Designing a nanobody against a CoA-binding domain protein

The site on this CoA-binding domain protein from Alphaproteobacteria posed a mixed chemical problem. Hydrophobic side chains lay among arginines on its helices, while nearby loops carried aspartates. A nanobody had to cover the nonpolar surface while accommodating charges of both signs. All structures and outcomes described here were computed, and no affinity was measured.

Target sequence: MTDQTKTALEQARRIAVVGYSANPARPSHRVAQFLQAAGYDVIAVNPGLAGQIHLGKPAVAQLSDIAGGVDLVDVFRASDAVPAIVDEVLDLDPRPQTLWLQLDITSPATQKAADAGIAVVEDRCTAIEYQRLFGAQRVTP

Starting nanobody: QVQLQESGGGLVQAGGSLRLSCAASGNTSNILYMGWYRQAPGKEREFVAAIISDGKTAYADSVKGRFTISRDNAKNTVYLQMNSLKPEDTAVYYCASILDNYWGQGTQVTVSS

Computed backbone of the complex, before any changes:
Amino acid sequence: MTDQTKTALEQARRIAVVGYSANPARPSHRVAQFLQAAGYDVIAVNPGLAGQIHLGKPAVAQLSDIAGGVDLVDVFRASDAVPAIVDEVLDLDPRPQTLWLQLDITSPATQKAADAGIAVVEDRCTAIEYQRLFGAQRVTP
Amino acid sequence: QVQLQESGGGLVQAGGSLRLSCAASGNTSNILYMGWYRQAPGKEREFVAAIISDGKTAYADSVKGRFTISRDNAKNTVYLQMNSLKPEDTAVYYCASILDNYWGQGTQVTVSS
Repeated sequence: MTDQTKTALEQARRIAVVGYSANPARPSHRVAQFLQAAGYDVIAVNPGLAGQIHLGKPAVAQLSDIAGGVDLVDVFRASDAVPAIVDEVLDLDPRPQTLWLQLDITSPATQKAADAGIAVVEDRCTAIEYQRLFGAQRVTP
Repeated sequence: QVQLQESGGGLVQAGGSLRLSCAASGNTSNILYMGWYRQAPGKEREFVAAIISDGKTAYADSVKGRFTISRDNAKNTVYLQMNSLKPEDTAVYYCASILDNYWGQGTQVTVSS
């Protein structure tokens, strides 16, 4: 039963990468580029980069700065930052369909998001799961 | 540029084992995640296993418990230990840099019943 990860990646069109790094050696940079190449509309979220062009568009300081919202929130922040991110996600209108925590990131706080009907994935890499589920086959429009 | 070279494929009886190797060369400092994929005749290429720089791994359900991915950073080499092989494991196995779309040429694995 792995339909939650497959559904999340199939349904998403716009992905926010929280904790995006401008450093090309960092996973948050490399995964964001992968998702963009796979056809997703990827927005960099990092207060230190806000206003700079990343992934072909301005980075934003926080999720609420994204007009029209996002479908999937892909988190590269330490686990102790996750409670605040959950609260931010729950305050969005519209809310994302999925809150995704990258490798080694877990938090009991995600239960609040799950209780609100948001799909939660923890301790997995969006790029690896994409390749596991779809291989060379593109899933986005 | 990164070059990936697979080796270790061959013919083996069902229940047997093989170990595949993938040697990486070139500008390897930017390789973050390495993986193995396979493609059987007439089928789409499918994910087999991945290894992250800190040794964290992921496996397709069909191989979990039978296959083990590992790496030797000193040799820039990734391995796939394949145990309890089944005829349905027959495929060309490809090594890949998951995030950077570098692929090897493939090595044939044939499992006879």

Numbering runs sequentially along each chain and follows no antibody scheme, and mutations always refer to the binder. The starting nanobody served as the first working design. It met the target with all three complementarity-determining regions (CDRs) and with its framework residues Y37 and F47.

1. L32R/I52L gave a large predicted loss. In CDR1, L32 had rested against target P27 and R30, while I52 in CDR2 had touched target L103 and I128. The variant could not be placed reliably. An arginine beside target R30 may have been repelled, but its effect could not be separated from the altered branching at binder position 52.

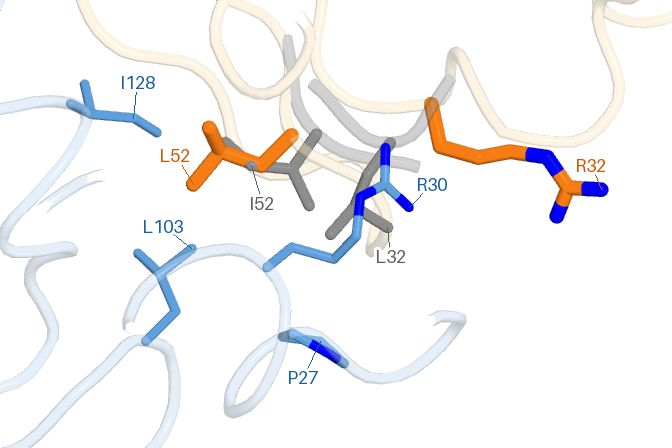
L32R/I52L is overlaid on the earlier pose near target P27, R30, L103 and I128, with old side chains gray, new ones orange and target residues blue. In every panel, a dashed line is a polar contact in that particular model; some don't hold up in repeat predictions, and the text doesn't count them.

2. With Y33E/I98Y, computed binding went down sharply. Y33 in CDR1 had covered target C125 and I128, and I98 in CDR3 had only grazed target F34 and Q131. No dependable pose emerged. Putting a carboxylate against nonpolar surface was plausibly costly, although the bulkier CDR3 residue may also have interfered.

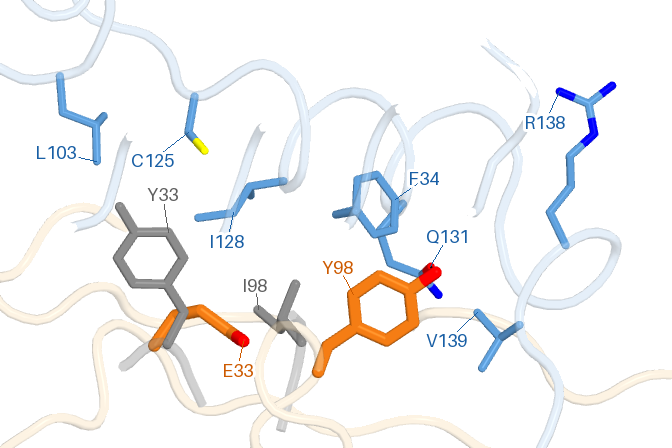
Y33E/I98Y is shown with target residues including F34, C125, I128 and Q131.

3. Predicted binding was much weaker after L32W/L99H. Binder L32 had contacted target P27 and R30, and L99 in CDR3 had nestled against target R30, V31 and F34. Rigid rings may have fitted these surfaces less well than leucines, but the variant's placement was too uncertain to tell.

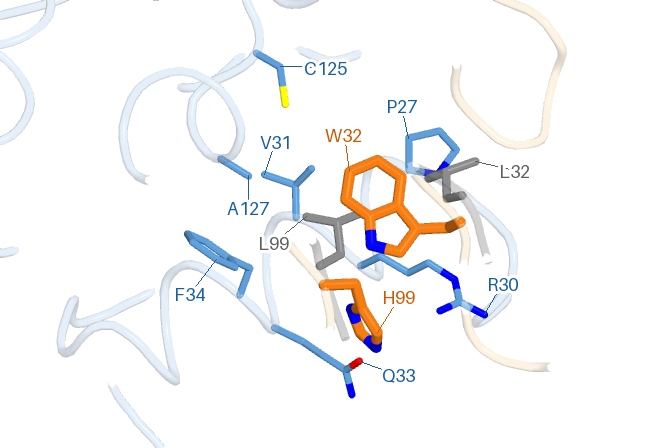
L32W/L99H appears among target residues including P27, R30, V31 and F34.

4. Y33Q/K56N decreased predicted affinity greatly and left no reliable pose. The pair removed the ring that had lain on target C125 and I128, along with the CDR2 lysine that had formed salt bridges with target D104 and D123. Neutral amides offered neither a broad nonpolar face nor a positive charge, so either mutation could have been responsible.

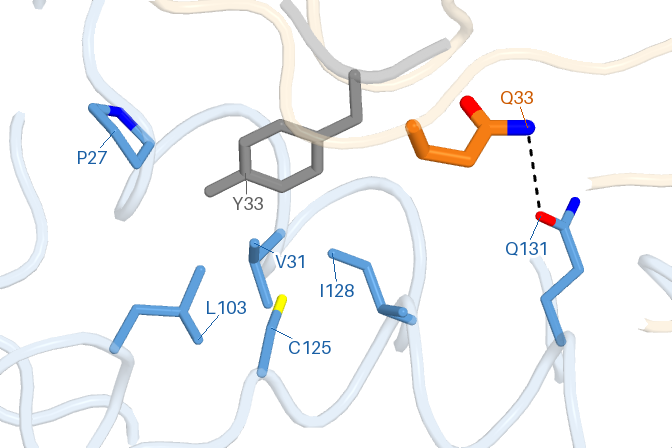
Y33Q is shown with nearby target residues, including P27, C125 and I128.

5. A50D left computed binding about the same. This CDR2 alanine had touched target I128, whereas the aspartate formed a salt bridge with target R132. The pose shifted, costing binder Y37 its hydrogen bond to target Q131 and binder L99 its contact with target F34. The gain and the losses apparently cancelled, and the mutation was not kept.

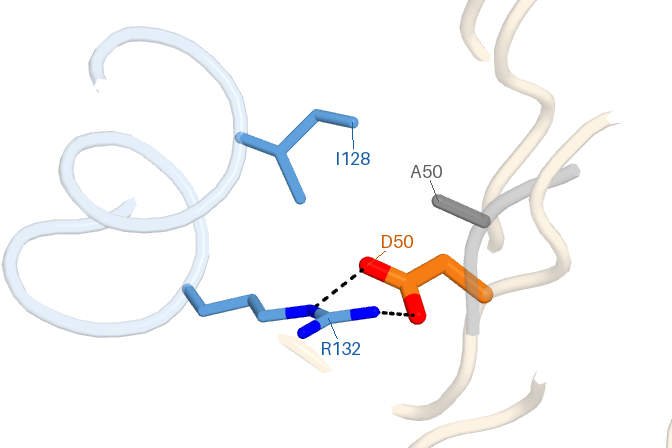
A50D is shown beside target I128 and R132.

6. Y33N/K56R was expected to hurt binding. Asparagine was probably too small and polar to replace tyrosine against target C125 and I128. Arginine preserved the charge that had paired with target D104 and D123, but changed its shape and reach. Without a trustworthy pose, the cause stayed unresolved.

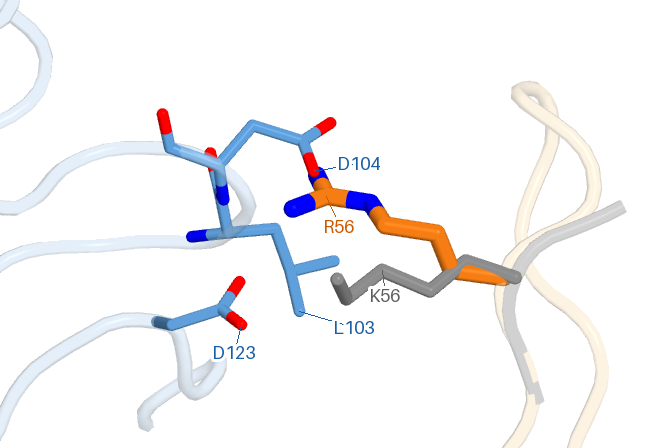
K56R is overlaid on the earlier pose near target L103, D104 and D123.

7. L32W/K56R brought a predicted loss. Both side chains grew, one where leucine had met target P27 and R30, the other where lysine had met target D104 and D123. Crowding was a possible cause, though the new contacts could not be established. The starting nanobody remained the working design.

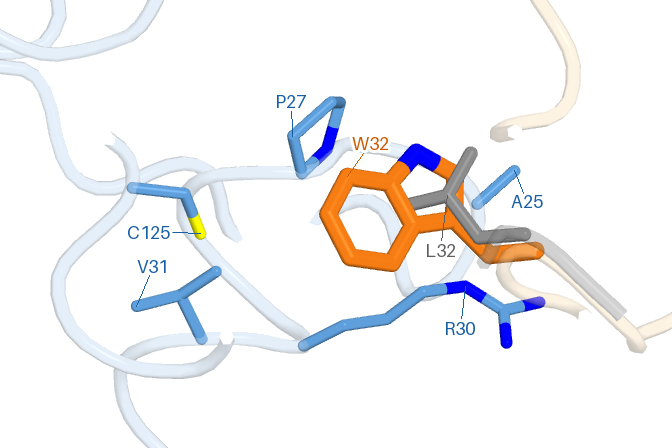
L32W appears with target A25, P27, R30, V31 and C125.

8. T57P brought a predicted gain. Neither threonine nor proline at this CDR2 position made a lasting contact with the target, but the pose moved. Binder Y37 exchanged its hydrogen bond to target Q131 for one to the backbone of target I128, and also settled against target R132. Binder R45, in the framework, gained a hydrogen bond to the backbone of target Q131, while binder I52 lost contact with target L103 and I128. Proline's restricted backbone may have acted indirectly by reshaping the loop. T57P was carried into the working design.

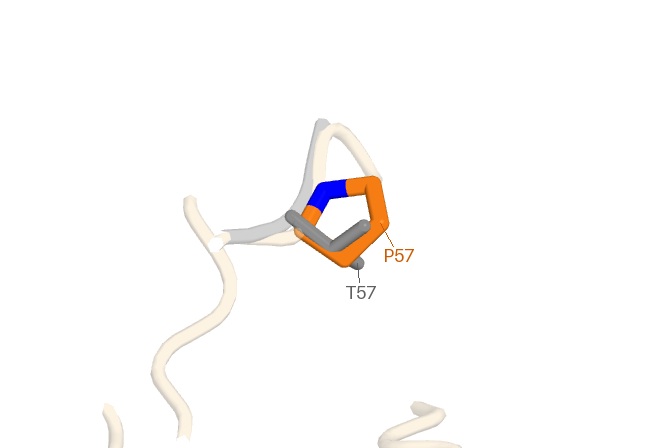
T57P is shown with the old binder overlaid on the new pose and no target residue near enough to draw.

9. Predicted affinity decreased steeply with L32E/L99W. In the working design, L32 had leaned on target R30, and L99 on target R30, V31 and F34. Glutamate might in principle have paired with that arginine, yet no credible pose appeared. Lost leucine packing or the bulk of tryptophan may have outweighed any attraction.

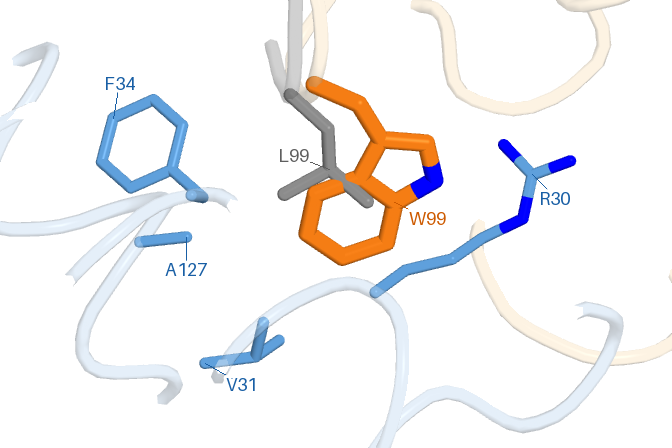
L99W is shown with target R30, V31, F34 and A127.

10. S53L made predicted binding much weaker. The CDR2 serine had made no persistent contact with the target, and the leucine variant could not be positioned with confidence. The contacts therefore did not explain this result.

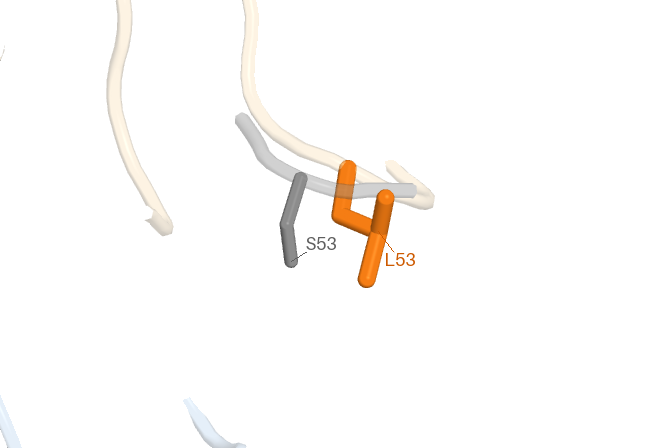
S53L is shown with no target residue close enough to draw.

11. A large predicted loss followed L99D/Y102V. Both positions lay in CDR3, where L99 had met target R30, V31 and F34, while Y102 had no stable target partner. The new pose was uncertain. Aspartate probably suited the nonpolar patch poorly despite the nearby arginine, although losing the tyrosine could also have disturbed the loop.

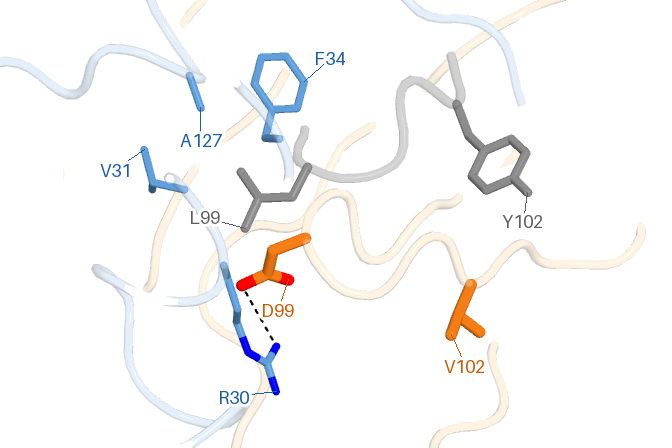
L99D/Y102V appears with target R30, V31, F34 and A127.

12. N30L/L99S sent computed binding far down, with no convincing pose. Binder N30 in CDR1 had been linked to target R30 by a backbone hydrogen bond, which a new side chain need not have broken. Serine at binder position 99 offered little to cover target V31 and F34, a plausible cause that this pair did not isolate.

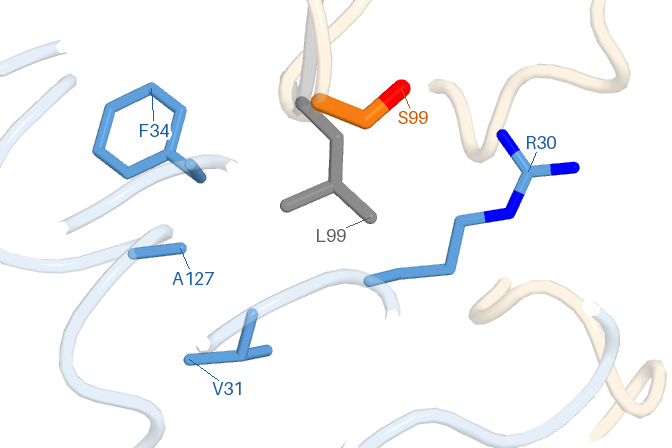
L99S is shown beside target R30, V31, F34 and A127.

13. D54G was expected to hurt binding severely. This CDR2 aspartate had no consistent target contact, and the variant had no reliable placement, so contacts offered no explanation. Glycine may have made the loop too flexible.

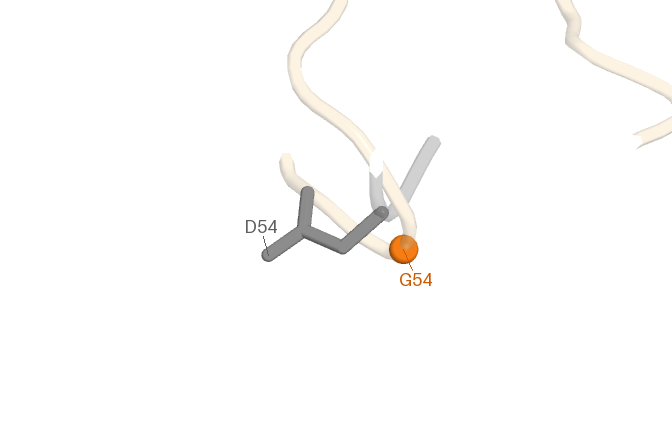
D54G is shown without target residues, as none lay near enough to draw.

14. After L32F/I98P, predicted binding was far weaker. Binder L32 had touched target R30. In the working design, I98 had fitted against target A127, I128 and Q131, with a backbone hydrogen bond to that glutamine. Proline, lacking a backbone NH, could have disrupted this arrangement, though the pose was unresolved and phenylalanine may have contributed. The working design still carried only T57P.

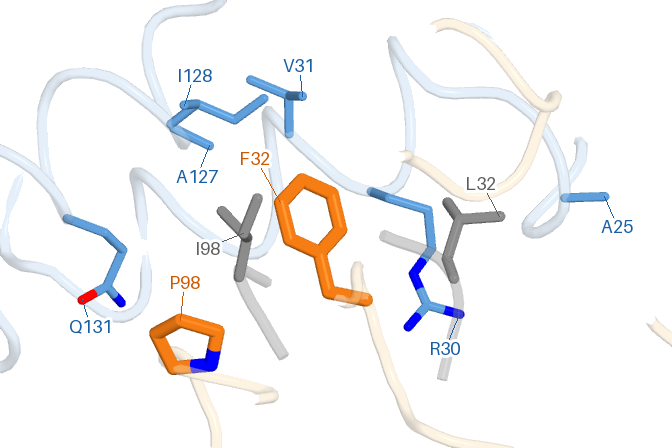
L32F/I98P appears with target residues including R30, A127, I128 and Q131.

15. After S53L/A58K, predicted binding was far stronger. In CDR2, A58 had touched target L103; lysine kept that contact and added salt bridges to target D104 and D123. Binder L53 reached target P27, whereas serine had lacked a steady partner. Elsewhere, binder Y33 gained contact with target P27 and binder I52 regained target L103, while binder L99 lost target R30 and F34. Since S53L alone had given a large predicted loss in step 10, adding A58K made the difference, perhaps by anchoring the loop so that the leucine could pack. A58K was never tried alone, so the leucine's own value remained unknown. Both mutations were kept.

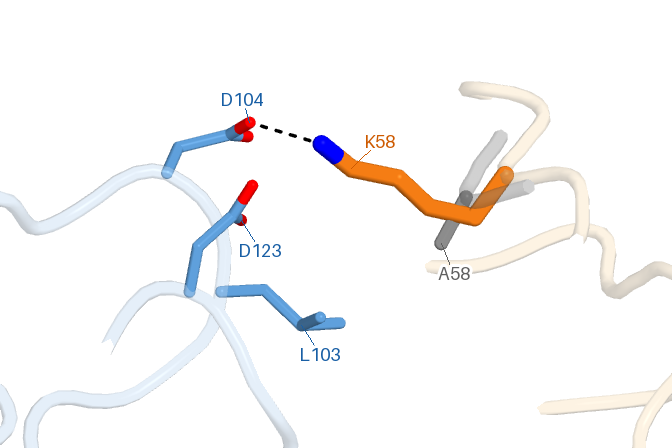
A58K is shown with target L103, D104 and D123.

The best design overall was S53L/T57P/A58K, which had a confidently modelled interface and much stronger predicted binding than the start.

Final nanobody: QVQLQESGGGLVQAGGSLRLSCAASGNTSNILYMGWYRQAPGKEREFVAAIILDGKPKYADSVKGRFTISRDNAKNTVYLQMNSLKPEDTAVYYCASILDNYWGQGTQVTVSS

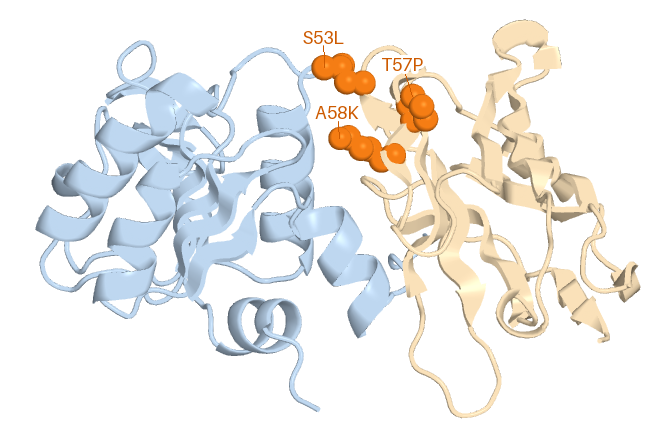
The whole final complex is shown with the target pale blue, the binder pale orange and the side chains that differ from the start as orange spheres.

The predictions favored positive charge facing the target's acidic loops. Binder K58 paired with target D104 and D123, and binder K56 with target D104, while binder I52 and K58 covered the neighboring target L103. Proline was favored between the lysines, apparently for its effect on the backbone.

On the helices, the favored design used aliphatic and aromatic side chains. Binder L32 met target R30, binder Y33 and L53 met target P27, and binder L99 met target V31. Binder Y33, F47 and I98 gathered around target I128. Hydrogen bonds completed the interface, linking binder N30 to target R30, binder Y37 to target I128, and binder R45, I98 and N101 to target Q131.

The predictions disfavored every variant that replaced binder L32, Y33, K56, I98 or L99, although these mutations always came in pairs, leaving individual blame uncertain. They also disfavored D54G, and S53L without A58K. Overall, they favored keeping the binder's nonpolar side chains, avoiding polar or bulkier substitutes for them, and adding charge where it could reach an opposite charge while preserving the local packing.